The target was a Roadblock/LAMTOR2 domain-containing protein from Methanosarcinales.

Target sequence: MTTMNALNQTLSDLHVRAAIEASAIVSRNGVLITANAPKDASLFAAMAATMLGAAEITAEGLHRKVPDRMIVESRYGRLIVTGAGRKMLLATLINPNTNLGMVLVEIEKTTENIVNIVERIRKLN

Starting minibinder sequence: LRFDFRDIRIRLDYPDDPEPIEIFVTLDRDDDGRRHASVFMILTDSDGNRYHASVNMIDDGDDDDLPAEIARVILRALEELRRKLDR

Computed backbone of the complex, before any changes:
Amino acid sequence: MTTMNALNQTLSDLHVRAAIEASAIVSRNGVLITANAPKDASLFAAMAATMLGAAEITAEGLHRKVPDRMIVESRYGRLIVTGAGRKMLLATLINPNTNLGMVLVEIEKTTENIVNIVERIRKLN
Amino acid sequence: LRFDFRDIRIRLDYPDDPEPIEIFVTLDRDDDGRRHASVFMILTDSDGNRYHASVNMIDDGDDDDLPAEIARVILRALEELRRKLDR
């Protein structure tokens, strides 16, 4: 199983466990790694990385730590961007009527899985 | 799948800090089709002092790169807030 297939499977598992409209694994510099989305995954990934980058610069400029999580809320949905290790981000899009607390629990498990997939492959090399 | 940028709230969470940074962005268009972006940013320091900044921008650009436009407006609001903190 390739790293790509393992990452894709962890997104599929997230979608089984939670009411997720779209998800993506993105590098911190904005490169899409893989996604589970109906359409336009590259725009979704660019959106997440750009907004998190602005938020991180904001936190730095205000002498605050890098945030663990960014939540972007609108009347049409919520975008949650969470770090997954040093190099990866998990971006998750949910409907506004979806229970955020339940989704955050599943996101946490998913980011841990992403980190484990990346670290396991590095060990095998 | 739809994401509307007209009225958004951005919340930066820290697990050990109850005082998040909150950023409110409102996007609208005037009668001439120009885009108005308003950003309101709030920070509370450890002593309980609240600082805020608001920035309004008018942008004649296309709709193509809306996330980058939002990022630019946020960064300008940060610059204004930093000026207030230095005073």

All structures and binding outcomes here were computed, not measured.

## Candidate 1: R2I/P15L

Under R2I/P15L, interaction with the target was predicted to be favoured over the starting design. Both mutations lay in binder loops. Arg2 had only grazed target Tyr76, and Ile2 found no lasting partner. Leu15 stayed against target Asp68 and added a backbone hydrogen bond to it, plausibly because leucine has the amide hydrogen that proline lacks. The pair was carried forward as the template.

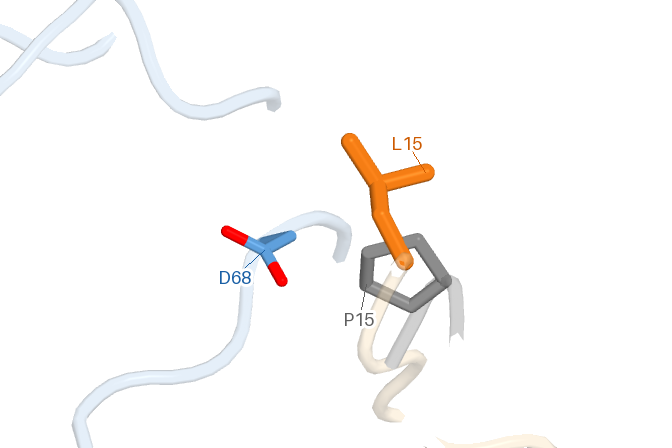
P15L beside target Asp68, with the old side chain gray, the new one orange and the target blue. The close-ups each come from a single predicted structure, whose polar contacts are dashed; a bond that most other predictions lack is treated as absent in the text.

## Candidate 2: I8K/L15K

Modelling suggested that I8K/L15K greatly loosened binding versus the template. Binder Ile8, on the first strand, had rested on target Val72, and Leu15 on target Asp68. The candidate could not be placed reliably, so its contacts were unknown, though a charge beside valine may have been costly. Neither mutation was kept.

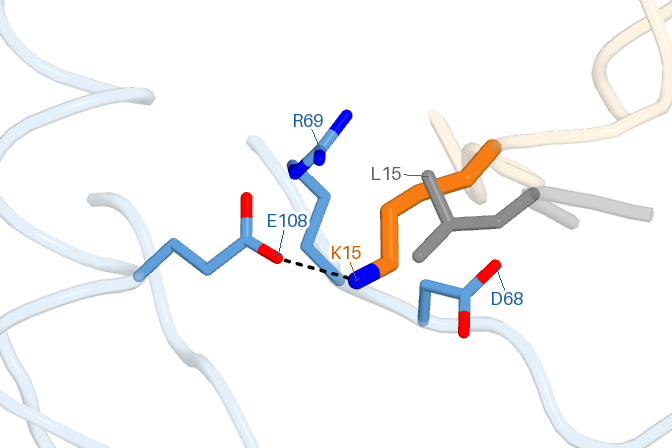
L15K with target Asp68, Arg69 and Glu108.

## Candidate 3: I8E/R11K

I8E/R11K gave a far looser predicted binder than the template and was dropped. Binder Arg11 had paired its backbone with target Ile71, but again no trustworthy complex emerged for comparison. Both charges had now fared badly at binder position 8, suggesting that target Val72 needed a nonpolar neighbour, although neither was tested alone.

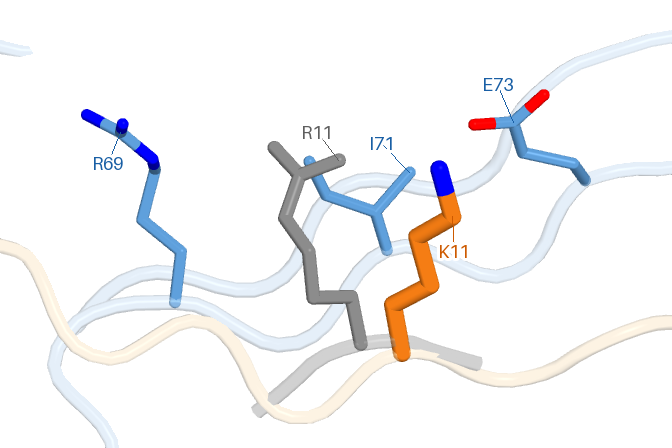
R11K with target Arg69, Ile71 and Glu73.

## Candidate 4: I8V/R11I

For I8V/R11I, computed binding improved relative to the template. Binder Val8 preserved the contact with target Val72. Ile11 kept the backbone pairing with target Ile71 and now also leaned against Ile71 and Glu73. Beta-branched side chains suit strands, which may have helped this paired edge. Both mutations entered the template.

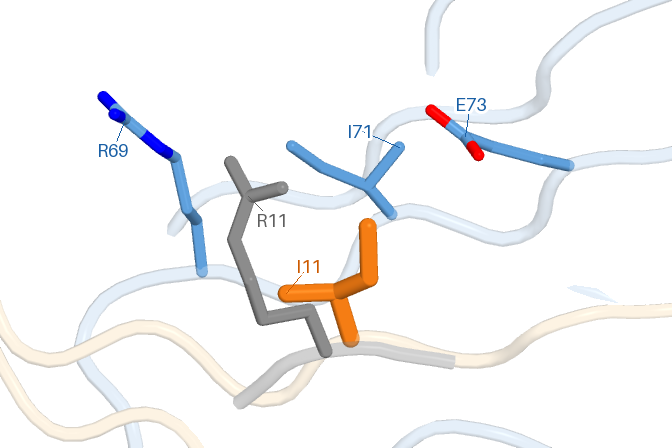
R11I with target Arg69, Ile71 and Glu73.

## Candidate 5: D13Q/P67A/L78A

Under D13Q/P67A/L78A, the modelled interaction was strongly favoured over the template. On the binder's first strand, Gln13 traded a salt bridge with target Arg69 for a hydrogen bond, retaining its backbone pairing with Asp68 and Arg69. In the binder helix, Ala67 reached target Thr50 and Met51 as well as Met47, while Ala78 still met target Thr58.

Binder Ile74, Leu85 and Asp86 gained contacts with target Ala54, Leu62 and His63, respectively. Small, helix-friendly alanines may have let the helix settle closer, but no mutation was isolated. All three were carried forward.

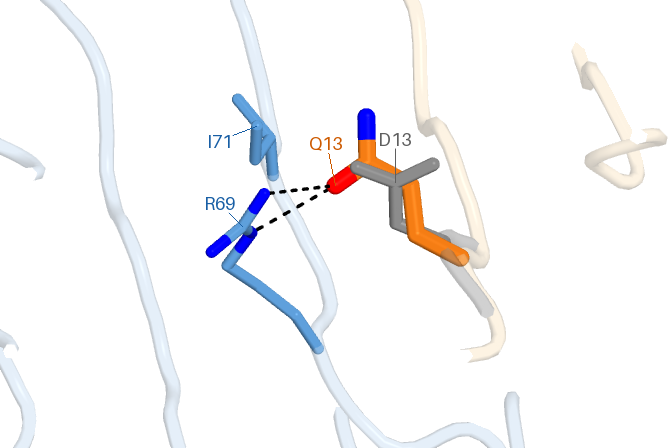
D13Q with target Arg69 and Ile71.

## Candidate 6: Y14W/A68D

The modelled complex suggested that Y14W/A68D loosened binding versus the template. Binder Tyr14 had lain along the target loop from Arg64 to Pro67, hydrogen bonding to the Lys65 backbone. Trp14 kept these contacts, added a bond to the Val66 backbone and reached target Ala59, which binder Ile21 lost. Binder position 68 only brushed target Thr50 either way. The contacts did not readily explain the decline, and the template stood.

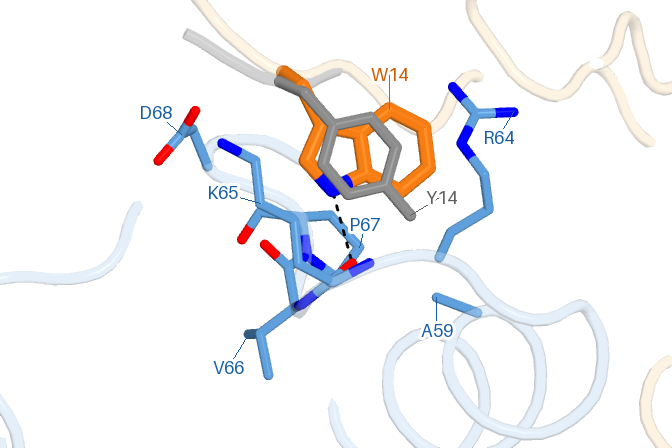
Y14W with target Ala59 and Arg64 through Asp68.

## Candidate 7: F5L/L75I

With F5L/L75I, the binder was predicted to be about as tight as the template. In the binder's opening loop, Leu5 touched target Met47 and Met51, where Phe5 had touched Met47 and Val72. On the binder helix, Ile75 kept target Ile57 and added Ala54. These hydrophobic exchanges appeared tolerated together but were not adopted.

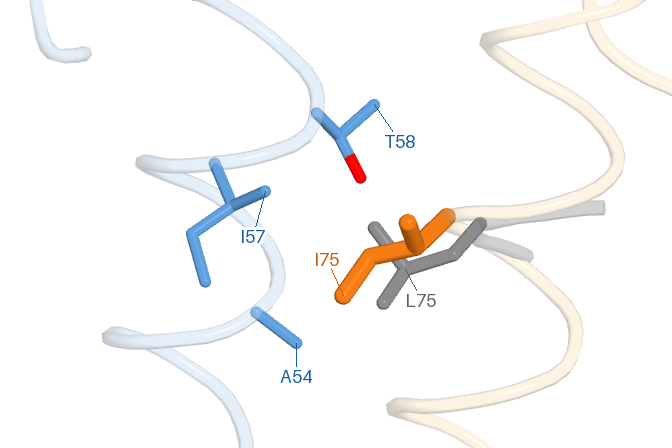
L75I with target Ala54, Ile57 and Thr58.

## Candidate 8: L1W/R9K/Q13R

For L1W/R9K/Q13R, predicted binding deteriorated sharply, and the template was retained. Binder Trp1 added target Ala22 to the Phe44 and Leu93 contacts that leucine had made. However, Lys9 lost the backbone pairing and salt bridge with target Glu73, and Arg13 lost the pairing with target Asp68 and Arg69. Repulsion between Arg13 and target Arg69 may have helped peel the strand away.

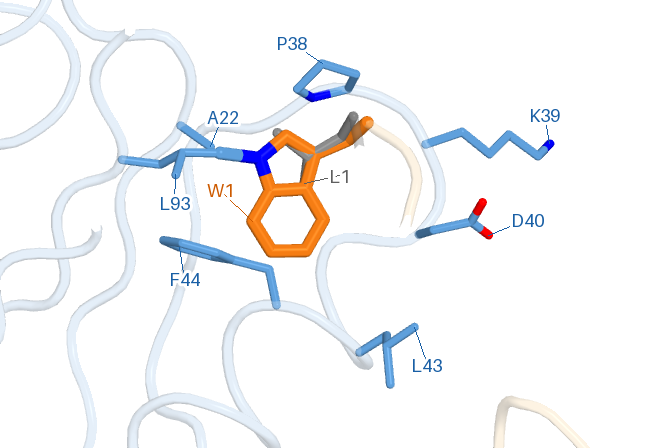
L1W among target residues including Ala22, Phe44 and Leu93.

## Candidate 9: L43E/L75Q

Under L43E/L75Q, the computed interaction was strongly disfavoured against the template. On the binder's third strand, Glu43 formed a salt bridge with target Arg64, which leucine had simply touched, and Gln75 remained against target Ile57. Binder Ile21, Ile74 and Leu85 lost contacts with target Ala59, Ala54 and Leu62. Polar groups probably suited this largely hydrophobic face poorly, and both mutations were discarded.

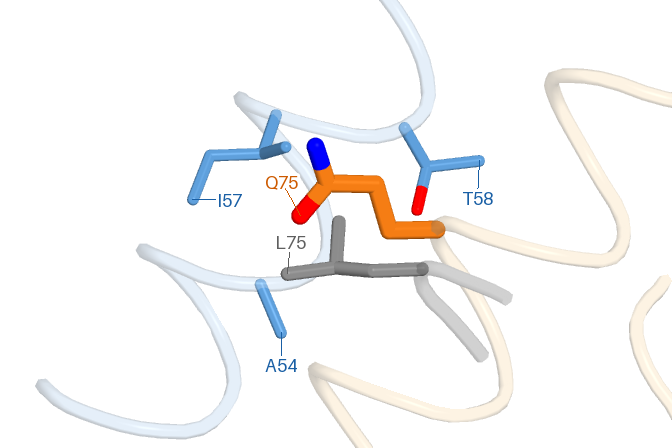
L75Q with target Ala54, Ile57 and Thr58.

## Candidate 10: L15F/A71R

The model indicated that L15F/A71R greatly loosened binding versus the template. Binder Phe15 kept its hold on target Asp68 and added Arg69. In the binder helix, Ala71 had skimmed target Thr50 and Ala54, whereas Arg71 reached Ile57. Contacts shifted elsewhere, with binder Ala67 leaving target Met47, so the bulky arginine may have displaced the helix. The template was unchanged.

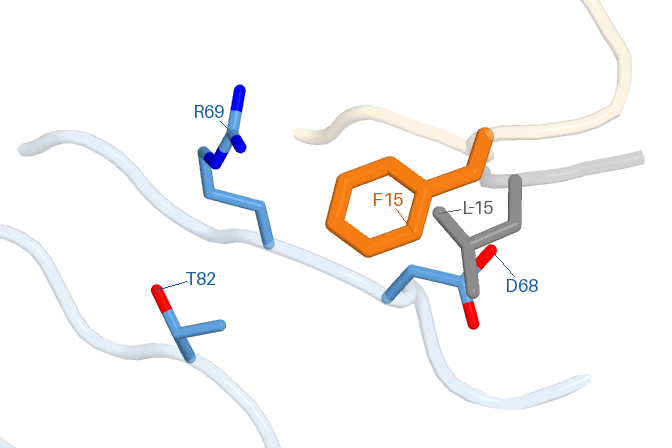
L15F with target Asp68, Arg69 and Thr82.

## Candidate 11: F5Y/R9M/Y14E

F5Y/R9M/Y14E produced a far looser modelled binder than the template and was set aside. Binder Tyr5 lost the phenylalanine's contacts with target Met47 and Val72, and Met9 touched target Glu73 without pairing to it. Glu14 gave up the target loop and sat near the like-charged target Asp68. Binder Gln13 also lost its backbone bonds, suggesting that the strand had frayed at both ends.

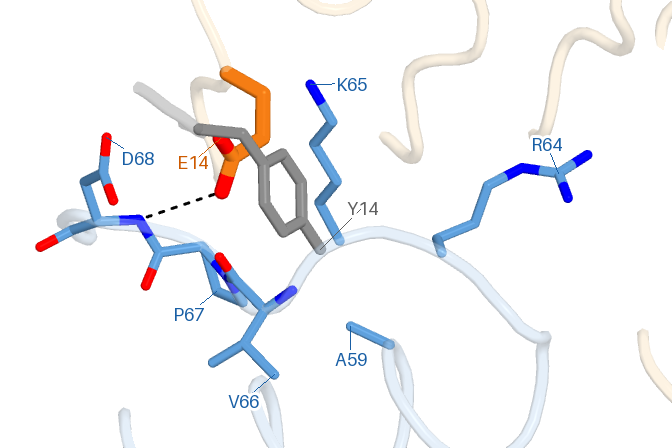
Y14E with target Ala59 and Arg64 through Asp68.

## Candidate 12: Y14Q/A67I

For Y14Q/A67I, expected binding deteriorated relative to the template. Binder Gln14 touched target Lys65 and Pro67 and bonded to the Val66 backbone, covering less of the loop than tyrosine had. Ile67 met the same target residues as alanine, but binder Ile10 and Ile74 lost target Met51 and Ala54. Either the missing ring or the added bulk could have been responsible, and neither mutation was kept.

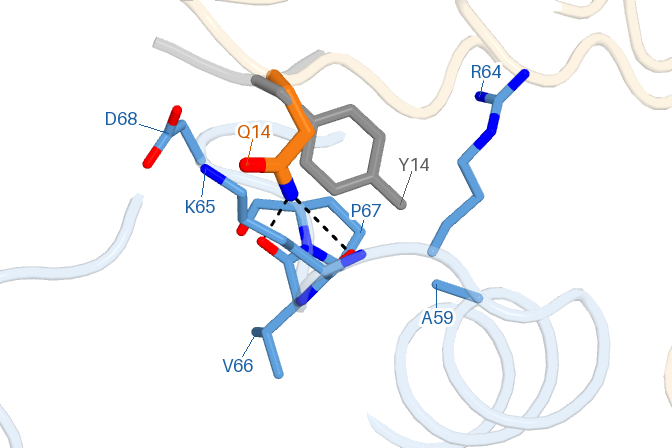
Y14Q with target Ala59 and Arg64 through Asp68.

## Candidate 13: R9Q/R82E

Under R9Q/R82E, interaction was predicted to be heavily disfavoured, so the template stayed. Binder Gln9 kept the backbone pairing with target Glu73 but lost the salt bridge. In the binder helix, Arg82 had lightly touched target Gly61 through His63, while Glu82 made no stable contact, and nearby Leu85 and Asp86 lost target Leu62 and His63. Losing either arginine could have mattered.

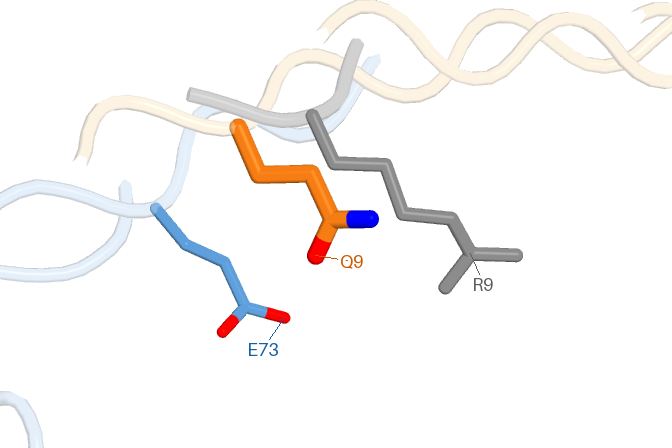
R9Q with target Glu73.

## Candidate 14: D16M/D86L

The computed complex suggested that D16M/D86L loosened binding greatly versus the template. Binder Asp16, in a loop, had formed a salt bridge with target Lys65, and Asp86 a hydrogen bond with target His63. Neither replacement found a steady partner. Those polar links apparently outweighed any repulsion between Asp16 and target Asp68, and both aspartates were retained.

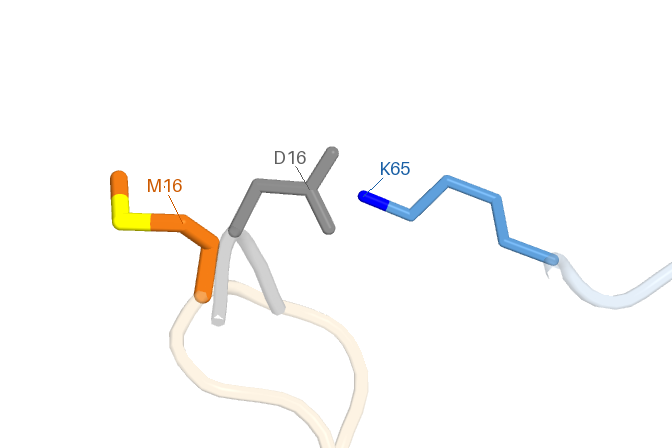
D16M with target Lys65.

## Candidate 15: D7S/L43M

D7S/L43M yielded a binder predicted to be about as tight as the template. Binder position 7 remained at the fringe of the interface, near target Glu73 and Ser74. Met43 kept target Arg64 and added Leu62, consistent with this site accepting another nonpolar side chain. The pair was not carried forward.

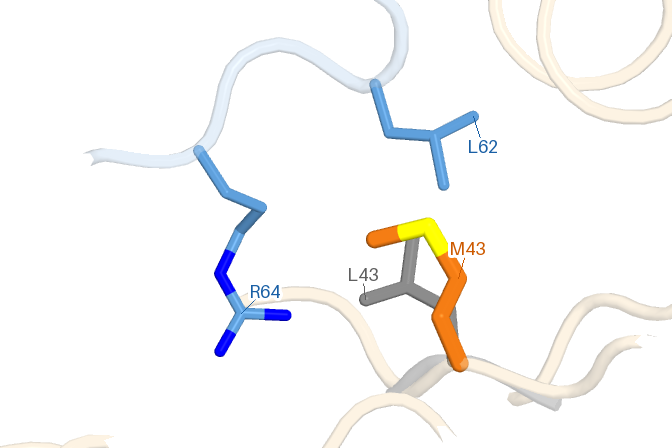
L43M with target Leu62 and Arg64.

## Candidate 16: I2V/R82H

For I2V/R82H, modelled binding deteriorated relative to the template. Binder position 2 had no persistent contact before or after. His82 rested on target Gly61 and hydrogen bonded to its backbone, engaging it more closely than arginine had, so the contacts did not explain the loss. Both mutations were dropped.

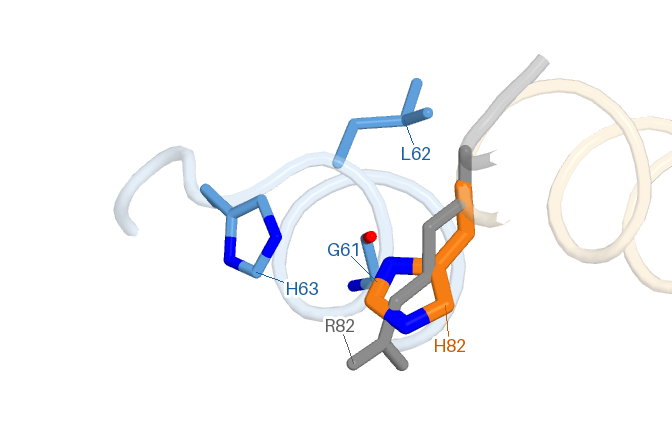
R82H with target Gly61, Leu62 and His63.

## Final design

Candidate 5 was best overall, carrying R2I/I8V/R11I/D13Q/P15L/P67A/L78A. It was predicted to bind far better than the start, with a confidently modelled interface.

Final sequence: LIFDFRDVRIILQYLDDPEPIEIFVTLDRDDDGRRHASVFMILTDSDGNRYHASVNMIDDGDDDDLAAEIARVILRAAEELRRKLDR

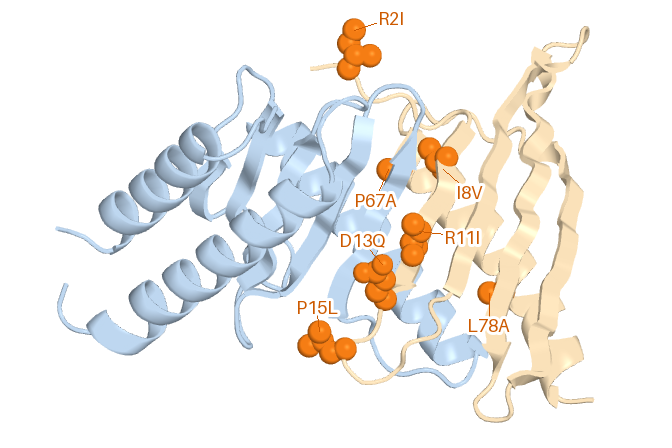
The final complex, with the target pale blue, the binder pale orange and side chains that differ from the start as orange spheres.

## What the predictions favoured

The predictions favoured a binder strand paired through positions 9, 11 and 13 with the target edge from Asp68 to Glu73. The preferred strand had nonpolar residues at 8, 10, 11 and 12, arginine at 9 facing target Glu73, and glutamine at 13 facing target Arg69. In the following binder loop, Tyr14 covered target Arg64 through Pro67, Leu15 bonded to target Asp68, and Asp16 paired with target Lys65.

Hydrophobic binder residues at 1, 3, 5, 21, 41 and 43 extended the interface. The favoured binder helix had alanine at 67, 71 and 78, larger nonpolar residues at 70, 74, 75, 81 and 85, arginine at 82, and Asp86 for target His63.

Because mutations were always combined, the liabilities remained inferences. The predictions argued against charge at binder position 8, arginine at 13 or 71, polar residues at 43 and 75, and replacing Arg9, Tyr14, Arg82 or the aspartates at 16 and 86.